Researcher: The target is a bacterial MOSC domain-containing protein, possibly just one domain of it, and the binder is a 63-residue minibinder.

Target sequence: MPRLAGITIFPFKSLAGVRVERRPLRSQGALSGDRTYALVDADGRYINGKRTAAVHLLRSTFSDDLRTIHLRTGETSRTFDLETERAELQSWCSDFFAQPLTLRVSPDGGFPDDTESPGPTLISTATLKAVARWFPGLPVDEVRRRFRANLEIDADEPFWEDRLLSRGEEPCRFSIGGVTLLGTTCSKRCVVPSRDSHTGEPWPGFQKEFLQRRQASLPAWAPPERFDHTYRLAVNTKVPESEWDKTLTVGDRLELL

Starting binder sequence: MTYAERRFREFYEKNKDKITEENFEDFVEAALLNVDDLQEVFGDEDIALDELIETLFGPGDDD

The predicted pose of the binder on its target:
């Protein structure tokens, strides 16, 4: 059985991730701190890499305690205190994206990508390596950045985690270090993974190559009903309320329940 | 104008509150470069266009 090899949270929706060695769960079953901050436009729509490539040019890092964010764009940069400088952060981002934006903050609920399965997303190291081999010159670390999974497991077969997908109405129950999770759907991908995580430059033919390679490599354990098309990667999860006070730790063992 | 370009522009006009004007021509150019690729995969131009529209504009919220 695989072990948890990495944990990444994305405190600011659409911006860079932070690798951590352990992370508690919170209400709604996401990792604490994951997608706590988001930018919305005047119509209430999220700023994300799907609609604007400029997001990829915005470099971000967080202090170890997640109290401050450092934003950099080419020649300019600034550090903001996320508790005391929210208005300044909002104004700076509005200038960068050239439109009025509002900073939204939701520490208890967050801004999950999938509201029906708001738990941490899961991928294996073997899957990341297999995908990288489909695209000559694409490093494994870049694949990891593009697909933005929260949990990485050390499974030794590509697409091992497709075992964790639901079948019919039955979620797949599994545990990591005694934390129960429910595997649901395989995440359908948008245009974001086809773009360089640092420049926004598209990889020519990415979706076609991915579709062909994923179709040819679907494992026998992948439930066919989860793959109407094969532009899908990583496992979406739910976490039962009984687990929301528990902690995931790198090295924890995955077990099928 | 090609059939594919007309379909993308019609979709944009119905949904332009979801797409910034400054990015639209770049989106159309990138989308049209991909249509032939997806048509090769799916064997049908309308299916390929539907999938490409979903990838670019669908309700999914990939960060």
């Amino acid at each position: 059985m695989p072990r948890l090899a990495g944990i990444t949270i994305f405190p600011f929706k659409s911006l860079a991730g932070v690798r951590v060695e352990r992370r508690p769960l919170r209400s709604q079953g996401a990792l604490s701190g994951d997608r706590t901050y988001a930018l919305v436009d005047a119509d209430g729509r999220y700023i994300n890499g799907k609609r604007t490539a400029a997001v990829h040019l915005l470099r971000s890092t967080f202090s170890d305690d997640l109290r401050t964010i450092h934003l950099r764009t080419g020649e300019t940069s600034r550090t903001f205190d996320l508790e005391t400088e929210r208005a300044e952060l909002q104004s700076w981002c509005s200038d960068f994206f050239a439109q009025p934006l509002t900073l939204r903050v939701s520490p208890d609920g967050g801004f999950p990508d999938d509201t029906e399965s708001p738990g941490p997303t899961l991928i294996s190291t073997a899957t990341l390596k297999a995908v990288a081999r489909w695209f000559p010159g694409l490093p494994v670390d870049e694949v990891r950045r593009r697909f933005r999974a929260n949990l990485e497991i050390d499974a030794d077969e590509p697409f091992w985690e497709d075992r964790l997908l639901s079948r019919g109405e039955e979620p797949c129950r599994f545990s990591i270090g005694g934390v129960t999770l429910l595997g649901t759907t395989c995440s359908k991908r948008c245009v974001v993974p086809s773009r360089d995580s640092h420049t926004g430059e598209p990889w020519p033919g990415f979706q076609k190559e991915f579709l062909q390679r994923r179709q040819a490599s679907l494992p026998a354990w992948a439930p066919p009903e989860r793959f109407d098309h094969t532009y899908r990667l990583a496992v979406n999860t739910k976490v039962p309320e009984s687990e929301w006070d528990k902690t995931l730790t790198v090295g924890d063992r995955l077990e099928l329940l | 104008m090609t059939y594919a370009e007309r379909r993308f522009r019609e979709f944009y006009e119905k949904n332009k509150d979801k797409i910034t004007e400054e990015n639209f021509e770049d989106f159309v150019e990138a989308a049209l470069l991909n249509v032939d690729d997806l048509q090769e995969v799916f064997g049908d131009e309308d299916i390929a266009l539907d999938e490409l529209i979903e990838t670019l504009f669908g309700p999914g919220d990939d960060d």

Where do the two meet?

Modeller: At a site rich in lysine and arginine, formed mainly by loops and short helical stretches. The binder's second helix lays Leu38, Val41 and Phe42 against a target helix bearing Gln207, Lys208 and Leu211. Its third helix reaches target Cys190, Val191 and His229, and its acidic tail lies by target Lys13 and Arg148. All the structures and binding outcomes here come from computational prediction, not measurement.

Researcher: Each mutant is compared with the reference, meaning the best design so far. What does N23E do to the starting binder?

Modeller: Asn23, in the binder's second helix, has no lasting contact with the target. The mutation is predicted to improve binding, and this mutant becomes the reference. Glu23 forms salt bridges with target Arg45 and Arg51, which probably outweigh the loss of a tail salt bridge to target Arg148.

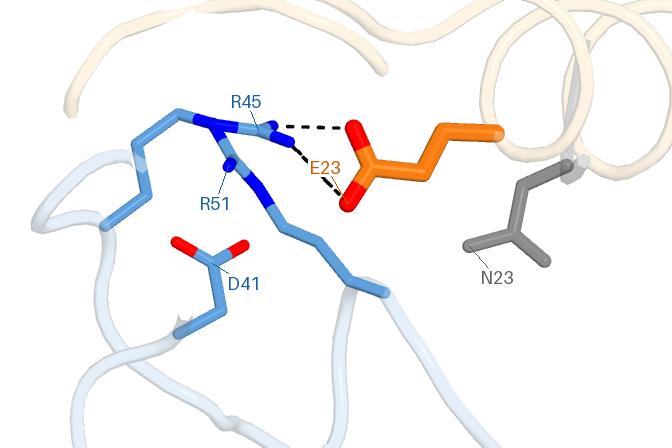
N23E with the old binder overlaid on the new pose: old side chain gray, new one orange, and target Asp41, Arg45 and Arg51 blue. Each close-up shows one of several predicted models, with close polar atoms joined by dashes; some don't hold up in repeat predictions, and the text doesn't count them.

Researcher: And A30E, farther along that helix?

Modeller: Ala30 also lacks a steady partner. Glutamate here is predicted to stabilize the complex and is carried forward. It pairs with target Arg195, apparently making use of a positive charge that alanine leaves unmatched.

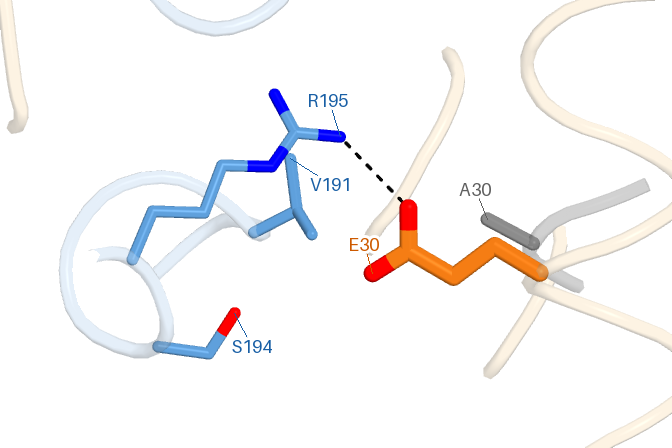
A30E beside target Val191, Ser194 and Arg195.

Researcher: What about D61N in the tail?

Modeller: Binder Asp61 hydrogen-bonds to target Ser187, Asn236 and Arg189, but sits near the target's acidic Asp113 and Asp114. Asparagine is predicted to be tolerated without benefit, so the reference stands. Asn61 rests on target Ser187 and bonds to the Lys188 backbone. Relief from repulsion may be offset by lost hydrogen bonds.

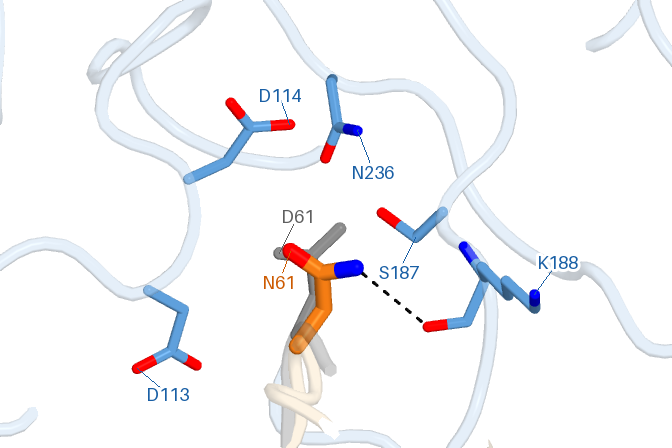
D61N with target Asp113, Asp114, Ser187, Lys188 and Asn236.

Researcher: How does E45D/E51I, in the third helix, fare?

Modeller: Glu45 makes no stable contact, whereas Glu51 has a salt bridge to target Lys188 and hydrogen bonds to Gln207 and His229. The pair is predicted to impair binding and is dropped. Asp45 remains unengaged, and Ile51 only leans on His229. Losing those polar bonds is a plausible cause, though the two mutations aren't separated.

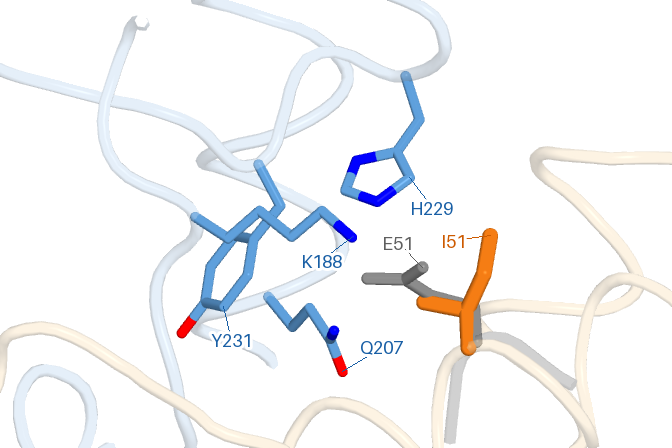
E51I among target Lys188, Gln207, His229 and Tyr231.

Researcher: What happens with L56S?

Modeller: Leu56, late in the third helix, lies against target Val191. Serine is predicted to be advantageous and joins the reference. It only grazes target Lys50 and Val191, while binder Thr55 trades its packing against Val191 and Gln207 for target Tyr231. The contacts don't clearly explain the gain; perhaps a polar residue suits this charged neighbourhood better.

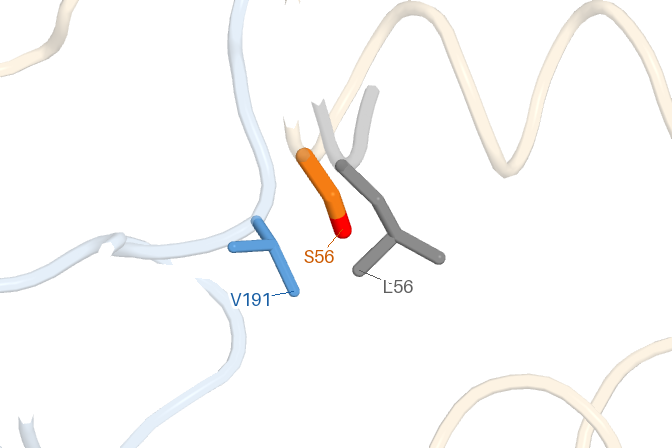
L56S next to target Val191.

Researcher: And E51Y?

Modeller: In the current reference, Glu51 touches and hydrogen-bonds to target His229. Predicted binding is essentially unchanged, so glutamate stays. Tyr51 contacts target Gln207, His229 and Tyr231 and hydrogen-bonds to Gln207, but binder Leu38 loses its hold on that glutamine, possibly cancelling the benefit.

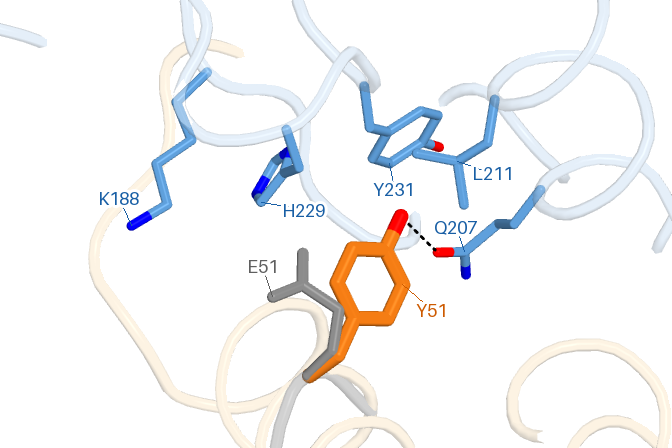
E51Y with target Lys188, Gln207, Leu211, His229 and Tyr231.

Researcher: What does S56R do?

Modeller: Ser56 has just its light contact with target Lys50 and Val191. Arginine is predicted to be neutral and isn't adopted. It hydrogen-bonds to the backbone of target Lys50 and Arg51, but brings positive charge close to Arg195, so attraction and repulsion may balance.

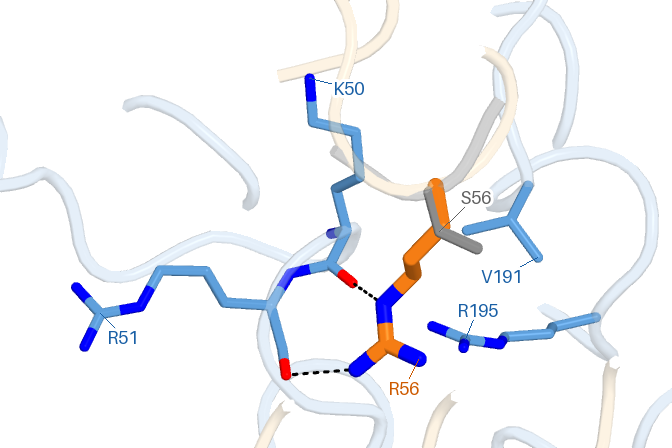
S56R near target Lys50, Arg51, Val191 and Arg195.

Researcher: How about L52M/D63Q?

Modeller: Leu52, in the third helix, brushes target Gln207. The binder's terminal Asp63 nestles against target Lys13 and Asn48, with backbone bonds to Ser14, Asp113 and Arg148. This mutant is predicted to destabilize the complex severely and is discarded. Met52 has no persistent contact, while Gln63 keeps those backbone bonds and adds a bond to target Gly49, so the contacts hardly account for the drop. Removing negative charge from a basic pocket could matter, as could altered packing within the binder, but neither mutation can be singled out.

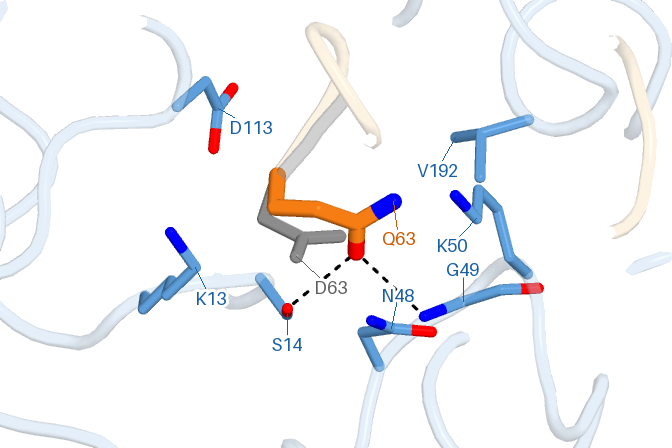
D63Q amid target Lys13, Ser14, Asn48, Gly49 and Asp113.

Researcher: Back in the second helix, what of D37L?

Modeller: Asp37 lies against target Lys208. Leucine is predicted to be highly damaging, and the reference is retained. Leu37 touches target Lys208, Leu211 and Gln212, but the binder shifts and its Glu23 loses both salt bridges. The new hydrophobic contact may draw the binder away from a better overall placement.

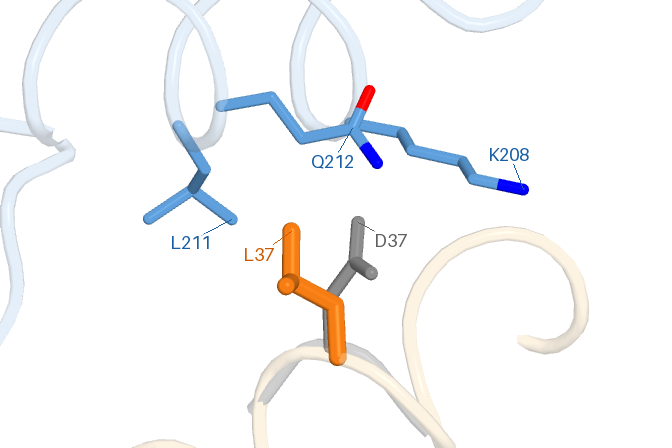
D37L, with the old binder overlaid on the new pose, beside target Lys208, Leu211 and Gln212.

Researcher: And D37G at the same position?

Modeller: This removes the side chain resting on target Lys208. It is predicted to be tolerated, with no gain, so Asp37 remains. Glycine scarcely reaches the lysine, and binder Leu38 packs there instead. That suggests leucine's problem is what it adds, since the aspartate seems dispensable.

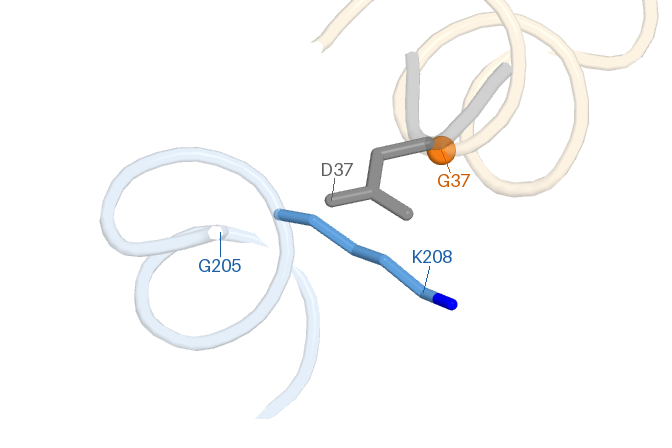
D37G with target Gly205 and Lys208.

Researcher: What comes of E51F/D61L?

Modeller: Glu51 contacts target His229, and Asp61 by now only skims target Asp113. Together the mutations are predicted to stabilize the complex, and both enter the reference. Phe51 fits against target Gln207, Leu211, His229 and Tyr231, while Leu61 lies on Lys188 and Cys190. Both plausibly bury more nonpolar surface, but the credit belongs to the pair.

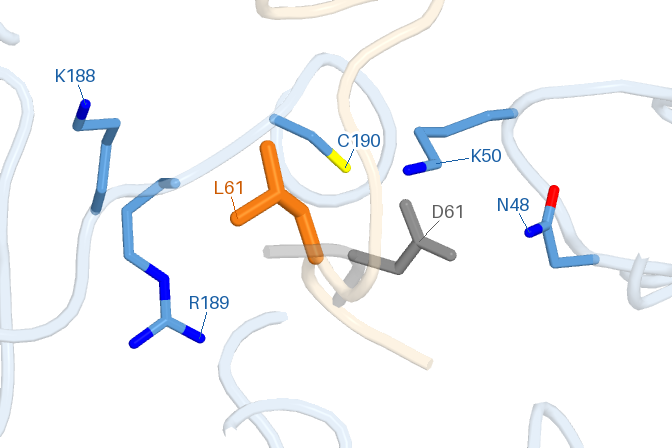
D61L with target Asn48, Lys50, Lys188, Arg189 and Cys190.

Researcher: How does N34M compare?

Modeller: Asn34, in the second helix, makes glancing contact with target Gly205 and Gln207. Methionine is predicted to impair binding and is left out. It hardly meets Gln207, and binder Leu38 and Thr55 both lose their contacts with that residue, so the cost may be indirect.

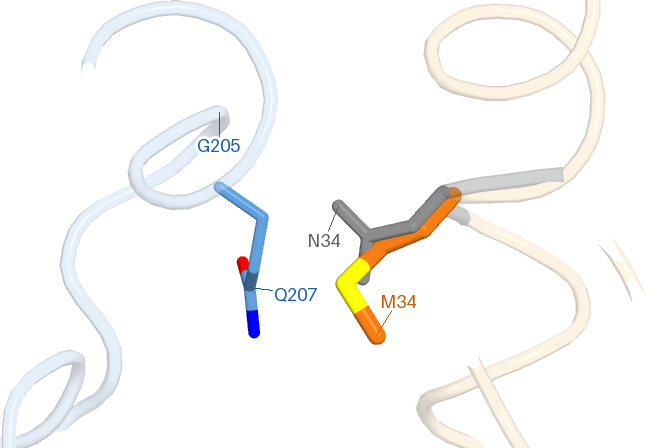
N34M beside target Gly205 and Gln207.

Researcher: And L38M, a turn along?

Modeller: Leu38 sits against target Gln207. The swap leaves predicted binding about the same, so leucine is kept. Met38 spreads across target Gln207, Lys208 and Leu211, but binder Val41 loses target Gln212 and the tail packs less against Asn48. Contact seems merely redistributed.

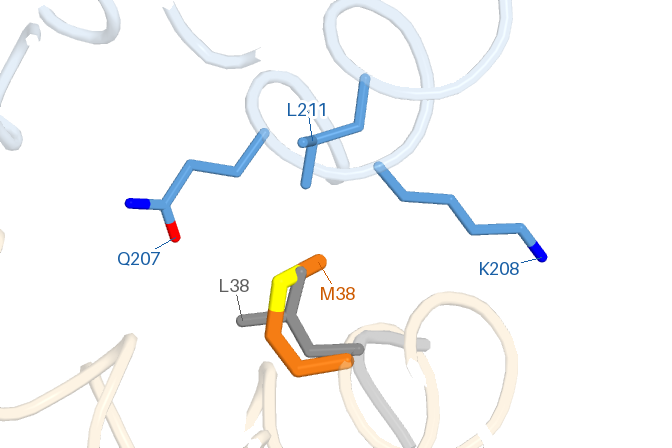
L38M against target Gln207, Lys208 and Leu211.

Researcher: What does F51S do?

Modeller: The Phe51 ring contacts target Gln207, Leu211, His229 and Tyr231. Serine is predicted to destabilize the complex, so Phe51 stays. Ser51 hydrogen-bonds to Gln207, but the ring's packing disappears, as does binder Thr55's bond to that glutamine. With Leu61 unchanged, this suggests the ring contributes in its own right.

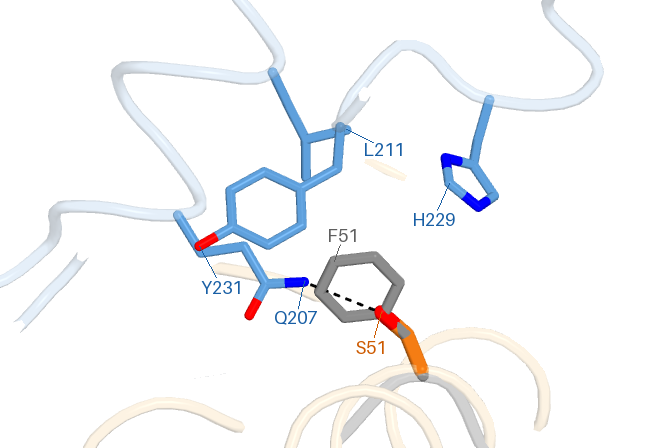
F51S among target Gln207, Leu211, His229 and Tyr231.

Researcher: What about E54S?

Modeller: Glu54, in the third helix, forms a salt bridge with target Lys188. The mutation is predicted to make little difference, and the reference holds. Ser54 finds no regular partner. The bridge may be worth little, as often happens when water competes for both charges.

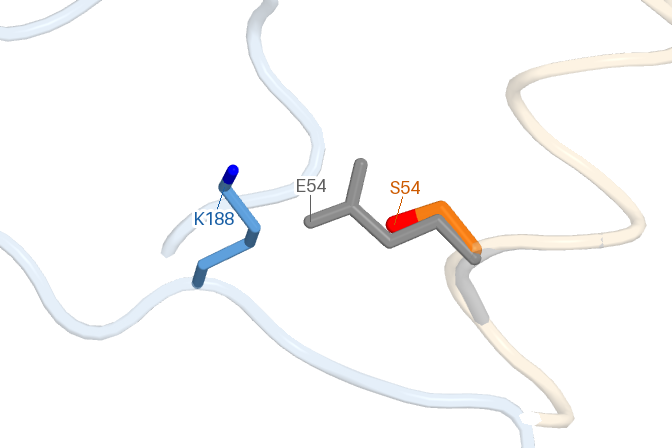
E54S near target Lys188.

Researcher: And T55W/S56Q?

Modeller: Thr55 touches target Cys190 and Tyr231, hydrogen-bonds to Gln207 and pairs backbone to backbone with Val191. Ser56 lightly meets target Lys50 and Val191. The combination is predicted to be damaging and is set aside. Trp55 keeps the backbone pairing and bonds to Cys190 and Tyr231, while Gln56 bonds to the Lys50 backbone. These added contacts don't explain the loss. Tryptophan may be too bulky, but its effect isn't isolated.

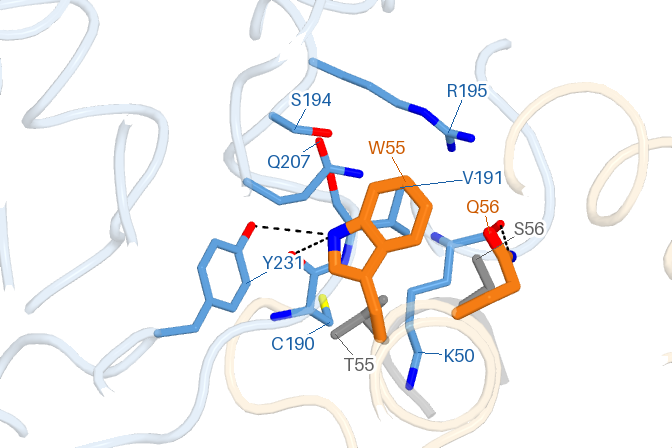
T55W/S56Q with target Lys50, Cys190, Val191, Gln207 and Tyr231.

Researcher: Which design ranks highest overall?

Modeller: The one carrying N23E/A30E/E51F/L56S/D61L. It is predicted to bind far better than the starting binder, and its interface is modelled with confidence.

Its sequence is: MTYAERRFREFYEKNKDKITEEEFEDFVEEALLNVDDLQEVFGDEDIALDFLIETSFGPGLDD

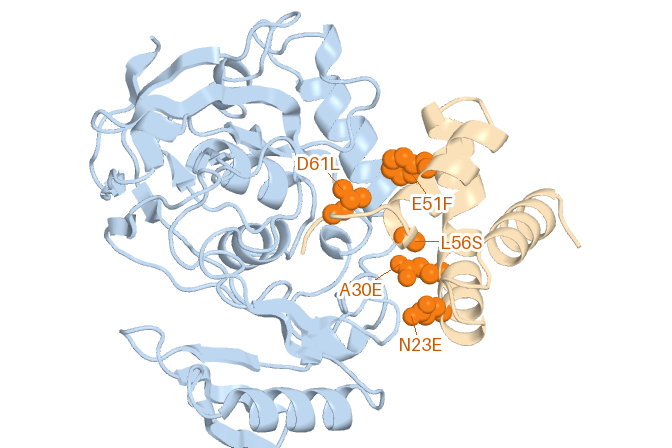
The whole final complex, with the target pale blue, the binder pale orange and side chains that differ from the start as orange spheres.

Researcher: So what does this target want from a binder?

Modeller: The predictions favor acidic side chains at binder positions 23 and 30, facing target Arg51 and Arg195. They favor phenylalanine at 51, against target Leu211, His229 and Tyr231, together with leucine at 61 by Cys190, although tyrosine alone at 51 brings no gain. At 56, polar serine or arginine is preferable to leucine.

The rest of the modelled interface leans on binder Leu38, Val41 and Phe42 along the target helix, Thr55 at target Val191, and the tail's Asp62 and Asp63 among the basic loops. There is room for glycine at 37, methionine at 38 or serine at 54.

The predictions argue against leucine at 37, methionine at 34 and serine at 51, and against the pairs E45D/E51I, L52M/D63Q and T55W/S56Q. They favor matching the target's charges and adding nonpolar packing only where the binder's placement and neighbouring contacts are preserved.